Fitting an antibody to a potassium channel tetramerization domain protein

The surface that this antibody covered was a stretch of helix and loop rich in aromatic side chains, with polar residues and exposed backbone among them. It belonged to a K+ channel tetramerization domain protein from Ancylostoma caninum.

Target sequence: MSDIVVLNVGGKKFFTTVDTLTSAKPEEHTYFTFLDYSKGEIFIDRDPAVFNYTLNFLRESRVIIPADMFTRELILDDARFYGLKKFTRMLEWAMGLQGYQVIDVMDPICQHHYLAHDK

Starting antibody Fv: VH: QVQLVQSGAEVKKPGSSVKVSCKASGGSIRSTLNSWVRQAPGQGLEWMGSIKLIIGLLNYAQKFQGRVTITADESTSTAYMELSSLRSEDTAVYYCARITLNPSSHWGQGTLVTVSS VL: DIQMTQSPSSVSASVGDRVTITCRASQGDVSWLNWYQQKPGKAPKLLIYANTNLQSGVPSRFSGSGSGTDFTLTISSLQPEDFATYYCQQLGYSHTFGQGTKVEIK

The predicted pose of the binder on its target:
């Protein structure tokens, strides 16, 4: 059974598991890789406003991002901070696209963008 | 609160191997990043490798690939680093450390390994 | 493995001086960089974690800045206890250290 983790992001608490934070494909060596999970609550000194998008991507290897550019910039800023390099590449590609976007690691178009950048 | 206690100093001959232990008192060894760092006399810090059991992470520095083996035993809360084919250049203080991004950093006291004929 | 190059290798400074130490990655972007202080015969002590965050108990005269390939540790007003060697360490696929910067009394 995976351990329950409480993340306190700028005063807002998020409940998840170690497996969720550390097993999300295709990400490796993220911010969550280097956390000490033997502590209870983990404080992260950042704005929680869009953290749910990063967390939901870690949960499902997919996430829907909204159409508005300001919110997309905030999500991208979080993805960069938390070191989700593949998610970051997909978000960078999606920044210029109209309407909401589905970021999904199994989508061949998304795969093209995060695999191509690694080369 | 957390203390990392390393095995004692060793004197080794060239061509042999050394295995240094690092026992944690308090906290789970399973859920932390356990790193090995060495420092030759008068020289800087050199990362050798890291292990994190809960996620199956095991990485070695390219320089030591093939000569270093890092393991951990959750039941005894002890990490190990073994370095083979020792040379005089391997004379150094070897540290174990817990390195994290949620402001906790714990270092062992260091283990002097001297390689001489 | 990413190489981290620190500048300068040593600096001779007086109490009260502003000291700046830089760390540059050889390739690619570094996501997280830690700064350590080490005194002779002692294990390193964490000063700054994740680029800019001050470790508990570390004086506010220490600050970290930078992102990507260039990072800086600044000591705004050097104190007698700050004479030591300073190291950066990047965390990623490898966890490499810079070669160190020795801060000496002038």
């Amino acid at each position: 059974m995976s351990d329950i983790v409480v993340l306190n992001v700028g005063g807002k608490k998020f409940f998840t598991t170690v497996d969720t934070l550390t097993s999300a494909k295709p990400e490796e060596h993220t911010y969550f890789t280097f956390l000490d999970y033997s502590k209870g609550e983990i404080f992260i000194d950042r704005d929680p406003a869009v953290f749910n998008y990063t967390l939901n991507f870690l949960r499902e290897s997919r996430v829907i991002i909204p159409a508005d550019m300001f919110t997309r910039e905030l999500i991208l800023d979080d993805a960069r901070f938390y070191g989700l390099k593949k998610f970051t590449r997909m978000l960078e590609w999606a920044m210029g696209l109209q309407g909401y976007q589905v970021i999904d690691v199994m989508d061949p178009i998304c795969q093209h963008h995060y695999l191509a950048h690694d080369k | 609160q957390v203390q990392l206690v390393q095995s004692g100093a060793e004197v080794k001959k060239p061509g042999s191997s050394v295995k240094v232990s690092c026992k944690a008192s308090g906290g789970s060894i399973r859920s932390t990043l356990n790193s090995w760092v060495r420092q030759a006399p008068g020289q800087g810090l050199e990362w050798m490798g890291s292990i994190k059991l809960i996620i199956g992470l095991l990485n070695y520095a390219q320089k030591f690939q093939g000569r270093v083996t890092i393991t951990a035993d959750e039941s005894t809360s002890t990490a190990y680093m073994e370095l083979s084919s020792l040379r005089s250049e391997d004379t150094a203080v070897y540290y174990c450390a817990r390195i994290t991004l949620n402001p906790s950093s714990h270092w062992g006291q260091g283990t002097l390994v001297t390689v001489s004929s | 493995d990413i190489q981290m190059t620190q500048s300068p290798s040593s600096v001779s400074a007086s109490v009260g001086d502003r000291v700046t130490i830089t760390c540059r990655a050889s390739q690619g972007d570094v996501s997280w960089l830690n700064w350590y202080q080490q005194k002779p015969g002692k294990a390193p002590k964490l000063l700054i974690y994740a680029n800019t965050n001050l470790q508990s108990g570390v004086p506010s005269r220490f600050s970290g800045s930078g992102s990507g390939t260039d990072f800086t540790l600044t000591i705004s007003s050097l104190q007698p206890e700050d004479f030591a060697t300073y190291y950066c360490q990047q965390l990623g696929y490898s966890h490499t250290f810079g070669q160190g910067t020795k801060v000496e009394i002038k």

Every structure and every shift in binding you will meet here came from computation, not experiment. Residues are numbered sequentially along each chain, not by an antibody convention. A script chose the edits and applied them to the best design so far, which I will call the parent.

Design 1. The edits were heavy-chain leucine 57 to phenylalanine and light-chain leucine 91 to glycine. The heavy-chain leucine had only grazed target His29 and Thr33, while the light-chain one had rested against target Phe34. Predicted binding stayed about the same, and the starting antibody remained the parent. The new ring reached target His29 and Phe34, but the glycine held nothing, light-chain His95 left target Phe34, and heavy-chain Ile54 left target Val18. Gains and losses may have cancelled.

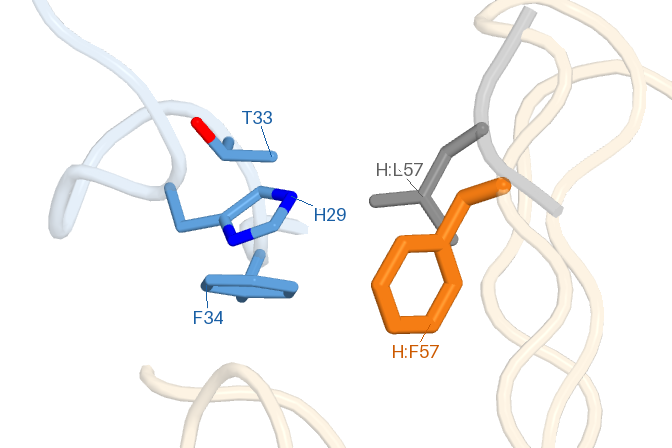
Heavy-chain leucine 57 to phenylalanine, with the old side chain in gray, the new one in orange, and target His29, Thr33 and Phe34 in blue. In every panel, a dashed line is a polar contact in that particular model; the discussion ignores those that don't recur across predictions.

Design 2. Here we had heavy-chain serine 31 to glutamine and light-chain tyrosine 93 to asparagine. The serine had touched target Tyr37 and hydrogen-bonded to the backbone of target Ser38, and the tyrosine had leaned on target His29. Expected affinity hardly moved, so neither edit was kept. The glutamine hydrogen-bonded to target Asp3 and, backbone to backbone, to target Tyr37, while the asparagine bonded to target His29. Such bonds may only have repaid the cost of displacing water.

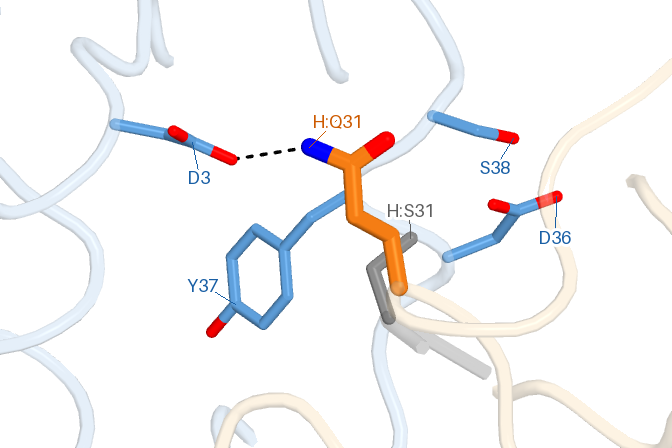
Heavy-chain serine 31 to glutamine, beside target Asp3, Tyr37 and Ser38.

Design 3. This design combined heavy-chain serine 31 to isoleucine with heavy-chain leucine 101 to arginine. The serine had met target Tyr37 and Ser38, and the leucine had lain against target Tyr31 and Phe34, hydrogen-bonding to both through its backbone. The pair was predicted to impair binding severely and was discarded. No reliable bound arrangement emerged, so there were no new contacts to read. A charge among aromatic rings was a plausible cause, though the isoleucine could have contributed.

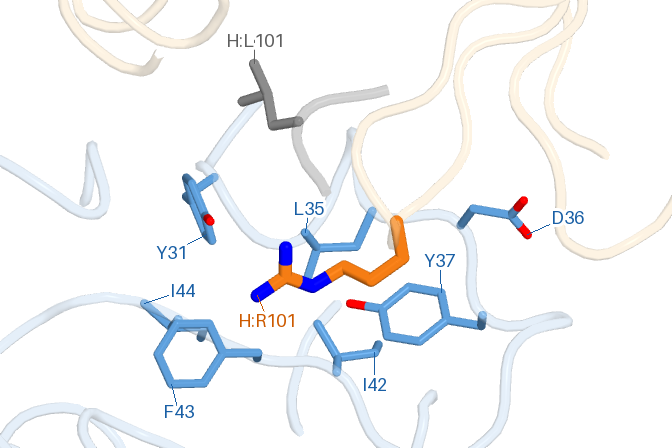
Heavy-chain leucine 101 to arginine, overlaid on the parent's pose near target Tyr31, Leu35, Asp36 and Ile42.

Design 4. The script changed heavy-chain asparagine 102 to leucine and light-chain serine 31 to isoleucine. The asparagine had contacted target Leu35, Asp36 and Ile42 and bonded to the Asp36 backbone, whereas the serine had just brushed target Gly83 and Lys85. The modelled interface deteriorated, and the parent stood. The leucine retained the two hydrophobic neighbours but lost target Asp36, as did heavy-chain Thr100. The isoleucine stayed peripheral, and light-chain Asp29 gained a salt bridge to target Lys85. I suspect the missing hydrogen bond, which a leucine side chain cannot make.

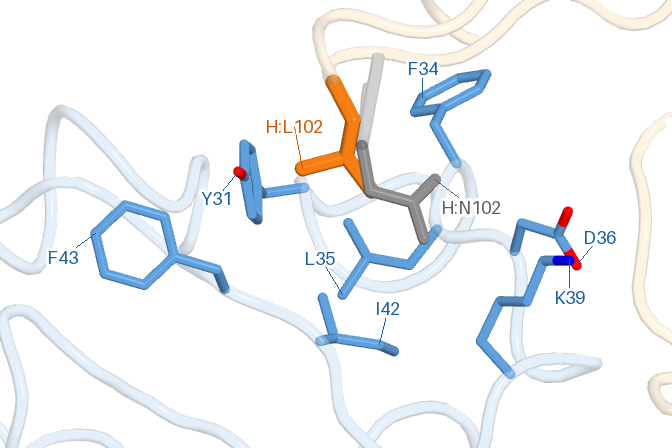
Heavy-chain asparagine 102 to leucine, with target Leu35, Asp36 and Ile42.

Design 5. Next came heavy-chain asparagine 102 to glutamine and light-chain tyrosine 93 to serine, replacing residues that had touched target Leu35, Asp36 and Ile42, and target His29, respectively. Together they were expected to enhance affinity, and this design became the parent. The glutamine gave up target Ile42 but preserved the bond to the target Asp36 backbone, and the serine still reached target His29. Heavy-chain Ser31 also gained a backbone bond with target Tyr37. That fitted a preference for an amide at heavy-chain 102, although neither edit was tested alone.

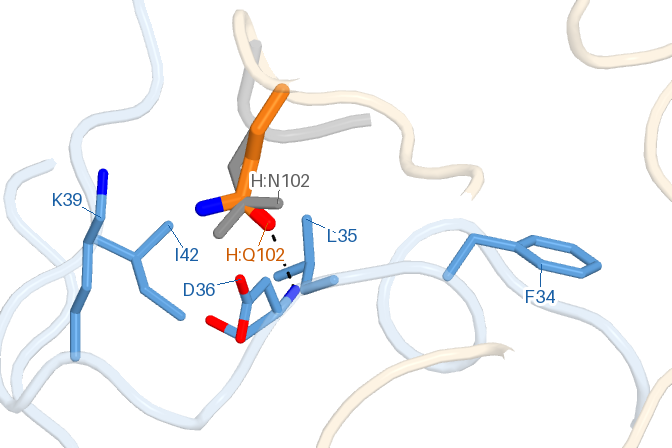
Heavy-chain asparagine 102 to glutamine, with target Leu35, Asp36 and Ile42.

Design 6. The edits were heavy-chain serine 31 to tyrosine and light-chain histidine 95 to glutamate. The serine had bonded to the backbones of target Tyr37 and Ser38, and the histidine had sat against target Phe34. This combination was predicted to stabilize the complex, and both edits were carried forward. The tyrosine touched both of the serine's partners but kept only the Tyr37 bond, the glutamate scarcely reached target Phe34, and heavy-chain Ile54 picked up target Tyr37. Fuller packing around that target tyrosine may have helped, but the contacts did not settle which edit mattered.

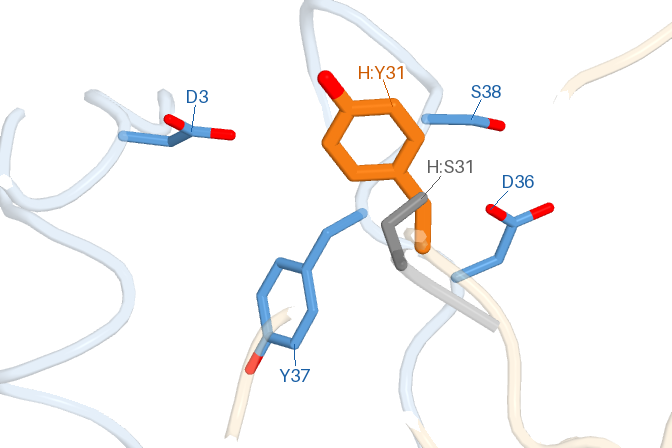
Heavy-chain serine 31 to tyrosine, next to target Tyr37 and Ser38.

Design 7. Now consider heavy-chain isoleucine 55 to leucine with heavy-chain leucine 101 to alanine. The isoleucine had contacted target Thr22 and Thr33, and the leucine target Tyr31 and Phe34. These edits were expected to reduce affinity and were dropped. Heavy-chain Leu55 kept both threonines. The alanine retained target Tyr31 and its backbone bond but no longer pressed against target Phe34, and heavy-chain Ile54 lost target Tyr37. A methyl group was probably too small to cover both aromatic rings.

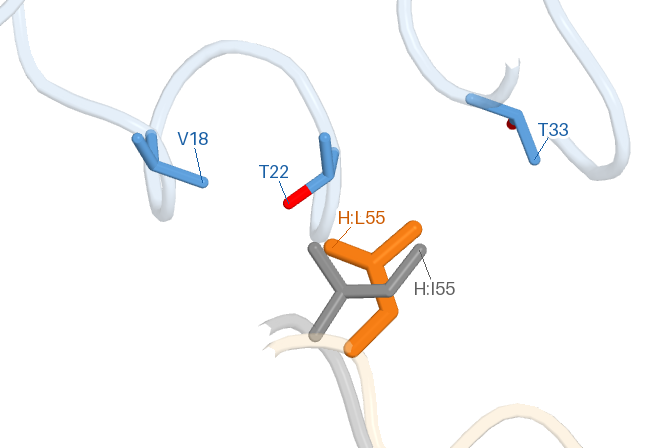
Heavy-chain isoleucine 55 to leucine, near target Val18, Thr22 and Thr33.

Design 8. Two neighbours in the first heavy-chain binding loop changed, threonine 32 to valine and leucine 33 to methionine. They had touched target Asp36 and Phe34, respectively. The modelled interface improved, giving us a new parent. Each position kept its partner, while target Phe34 gained light-chain Glu95 and lost light-chain Trp32. Flexible methionine may have fitted that ring better, but the contacts offered no clear explanation and could not separate it from the valine.

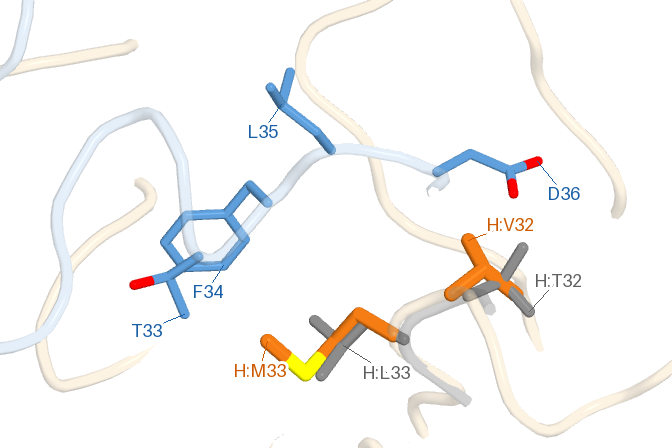
Heavy-chain threonine 32 to valine and leucine 33 to methionine, along target Thr33 through Asp36.

Design 9. This one paired heavy-chain isoleucine 54 to leucine with light-chain valine 30 to tyrosine. The isoleucine had rested on target Val18, and the valine had lacked a lasting contact. Binding was predicted to be essentially unchanged, and the parent was retained. The leucine added target Tyr37 and the tyrosine reached target Gly83, Lys85 and Thr88, but the light-chain Asp29 backbone lost a hydrogen bond to target Lys85, perhaps offsetting the gains.

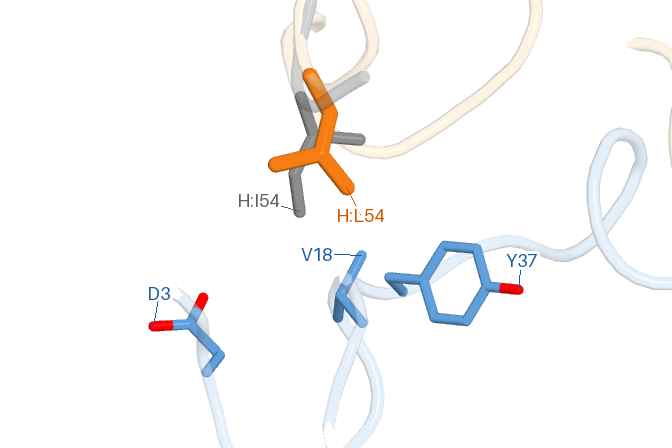
Heavy-chain isoleucine 54 to leucine, with target Asp3, Val18 and Tyr37.

Design 10. Heavy-chain serine 104 to asparagine accompanied light-chain valine 30 to tyrosine. Neither old residue had touched the target consistently. The modelled interface was about as good as before, and neither edit was adopted. The asparagine skimmed target Asp36, the tyrosine lay on target Arg80 and Thr88, and the light-chain Asp29 bond disappeared again. The tyrosine's shifting partners suggested that it had no well-defined site.

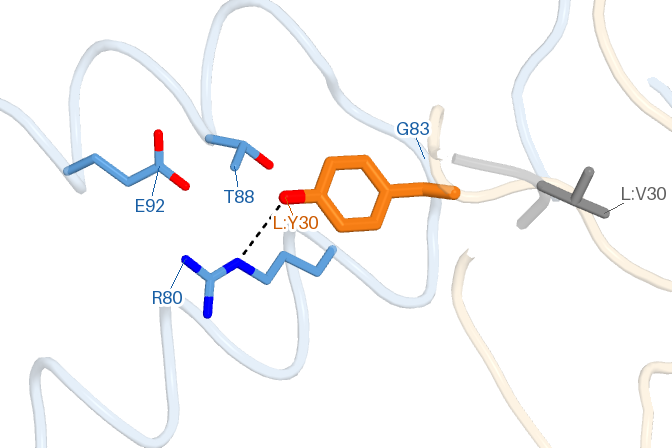
Light-chain valine 30 to tyrosine, with the parent overlaid on the new pose near target Arg80, Gly83 and Thr88.

Design 11. Both edits fell in the light chain, tryptophan 32 to proline and glutamine 55 to glycine. The tryptophan had spanned target Thr30, Tyr31, Tyr82 and Gly83 and bonded to the backbone of target Phe81, while the glutamine had no regular partner. The pair was predicted to destabilize the complex and was set aside. Proline reached only target Tyr31, and the glycine remained out of contact. Losing the broad indole ring and its hydrogen-bond donor probably outweighed the contacts gained elsewhere.

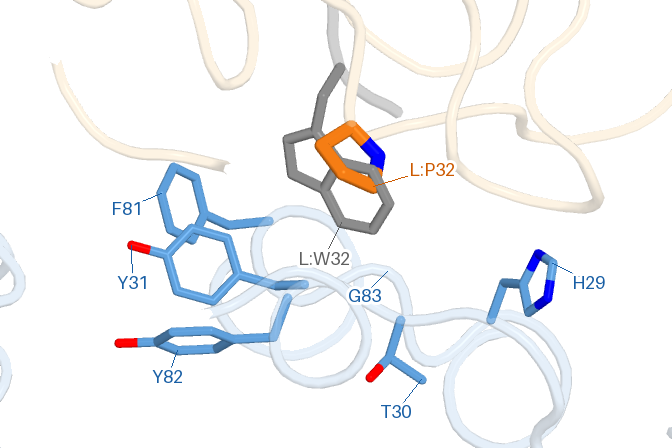
Light-chain tryptophan 32 to proline, among target Thr30, Tyr31, Phe81, Tyr82 and Gly83.

Design 12. The script made light-chain serine 31 to aspartate and light-chain leucine 33 to valine. The serine had been at the edge of target Gly83 and Lys85, and the leucine had made no sustained contact. Expected affinity stayed level, so the parent remained. The aspartate formed a salt bridge with target Lys85 as light-chain Asp29 lost its bond to that lysine, and the valine found no partner. One polar interaction seemed to have replaced another.

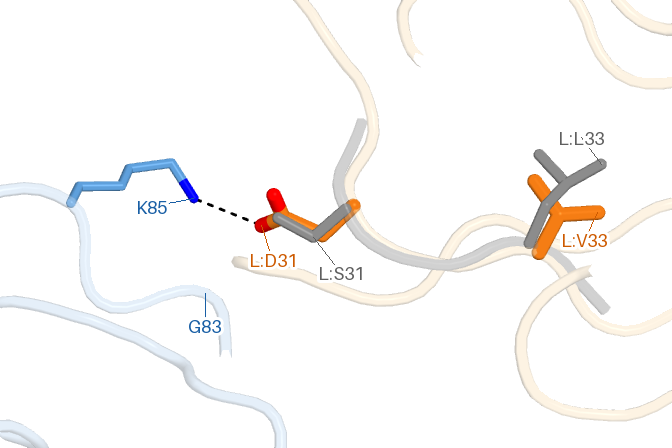
Light-chain serine 31 to aspartate and leucine 33 to valine, with target Gly83 and Lys85.

Design 13. Here heavy-chain isoleucine 55 to leucine joined light-chain tryptophan 32 to proline. The isoleucine had touched target Thr22, and the tryptophan the patch around target Tyr31 and Tyr82. The edits were predicted to impair binding and were not kept. The leucine held target Thr22, but the proline made no lasting contact, and the light chain lost contacts with target His29 and Lys85. The missing tryptophan was again the likelier cause, though the leucine had also appeared in two setbacks.

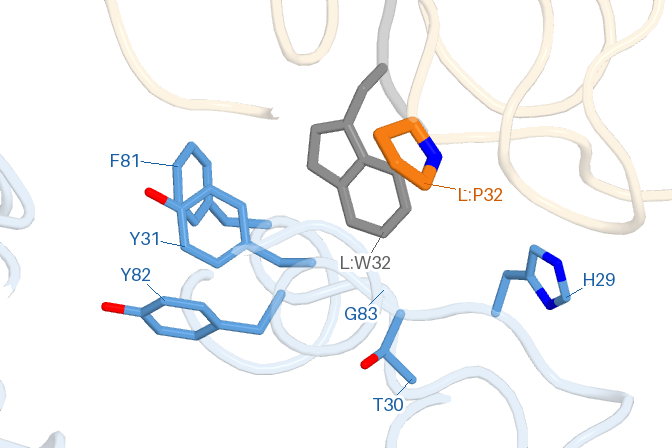
Light-chain tryptophan 32 to proline, shown with target His29, Tyr31, Phe81 and Tyr82.

Design 14. We then had heavy-chain tyrosine 31 to phenylalanine and light-chain glycine 92 to asparagine. The tyrosine had engaged target Tyr37 and Ser38, and the glycine had lightly touched target His29 and Phe34. The modelled interface deteriorated, leaving the parent in place. Phenylalanine reproduced the tyrosine's contacts, and the asparagine made a backbone bond with target His29. However, heavy-chain Leu101 lost its backbone bond with target Phe34, and light-chain Ser93 slipped off target His29. Replacing the glycine may have shifted the neighbouring loops.

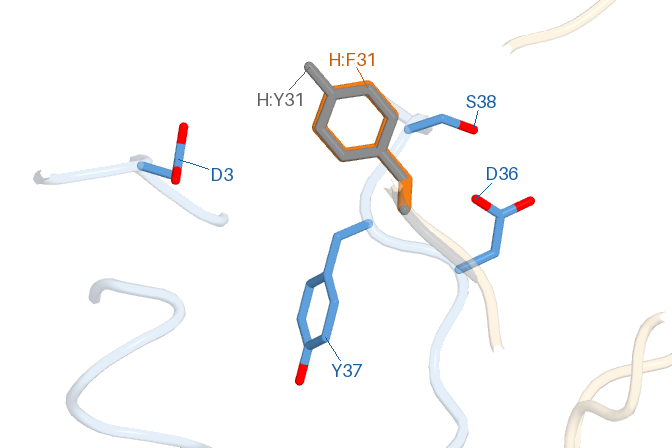
Heavy-chain tyrosine 31 to phenylalanine, beside target Tyr37 and Ser38.

Design 15. The edits were heavy-chain isoleucine 99 to leucine and light-chain glycine 92 to asparagine. Both old residues had grazed target Phe34, and the glycine also target His29. This pair was expected to reduce affinity and was rejected. Both new residues made only glancing contacts, while the heavy-chain Leu101 backbone bond and the light-chain Ser93 contact vanished as before. Seeing the same losses with a different companion edit pointed to the asparagine, without proving it responsible.

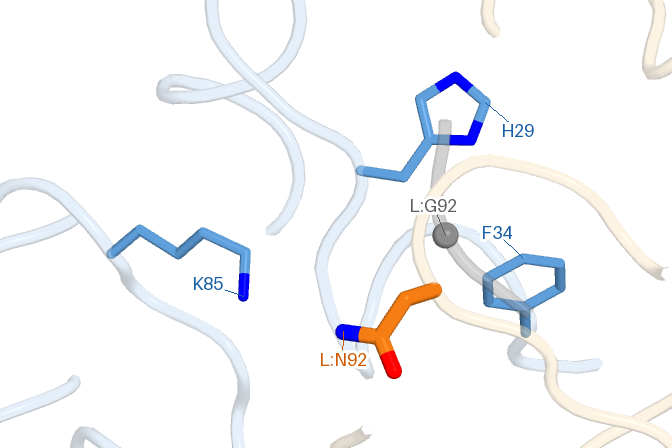
Light-chain glycine 92 to asparagine, near target His29, Phe34 and Lys85.

The best design overall was design 8, which was predicted to improve binding greatly over the start. It carried heavy-chain Tyr31, Val32, Met33 and Gln102, with light-chain Ser93 and Glu95.

Final sequence: VH: QVQLVQSGAEVKKPGSSVKVSCKASGGSIRYVMNSWVRQAPGQGLEWMGSIKLIIGLLNYAQKFQGRVTITADESTSTAYMELSSLRSEDTAVYYCARITLQPSSHWGQGTLVTVSS VL: DIQMTQSPSSVSASVGDRVTITCRASQGDVSWLNWYQQKPGKAPKLLIYANTNLQSGVPSRFSGSGSGTDFTLTISSLQPEDFATYYCQQLGSSETFGQGTKVEIK

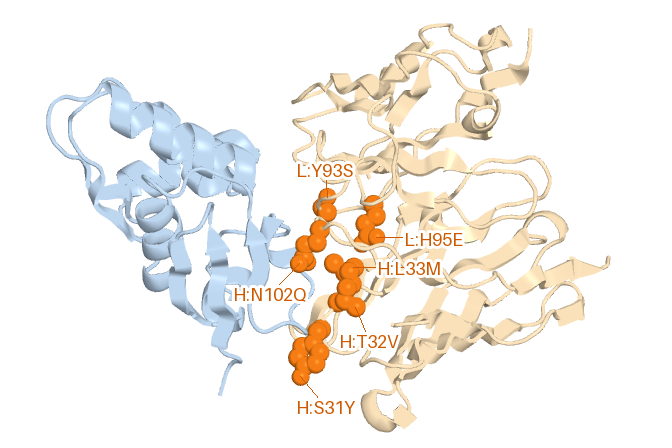
The final complex, with the target in pale blue, the antibody in pale orange, and side chains that differ from the start as orange spheres.

So what did this target want from a binder? The predictions favored substantial hydrophobic side chains on its aromatic surface: heavy-chain Leu101 across target Tyr31 and Phe34, heavy-chain Met33 on target Phe34, and light-chain Trp32 against target Tyr31 and Tyr82. They also favored hydrogen bonds to the target backbone from Thr33 to Tyr37, supplied by heavy-chain Lys52, an amide at heavy-chain 102, and the backbones of heavy-chain Tyr31 and Leu101. Heavy-chain isoleucines 54 and 55 covered target Val18 and Thr22, and the favored design had small residues, light-chain Gly92 and Ser93, beside target His29.

Because the edits came in pairs, preferences at single positions remained inferences. Within that limit, the predictions argued against a charged or tiny residue at heavy-chain 101, a purely hydrophobic one at heavy-chain 102, proline at light-chain 32, and asparagine at light-chain 92. Extra contacts around target Lys85 brought no predicted gain, so the advice is to preserve the aromatic packing and backbone bonds first.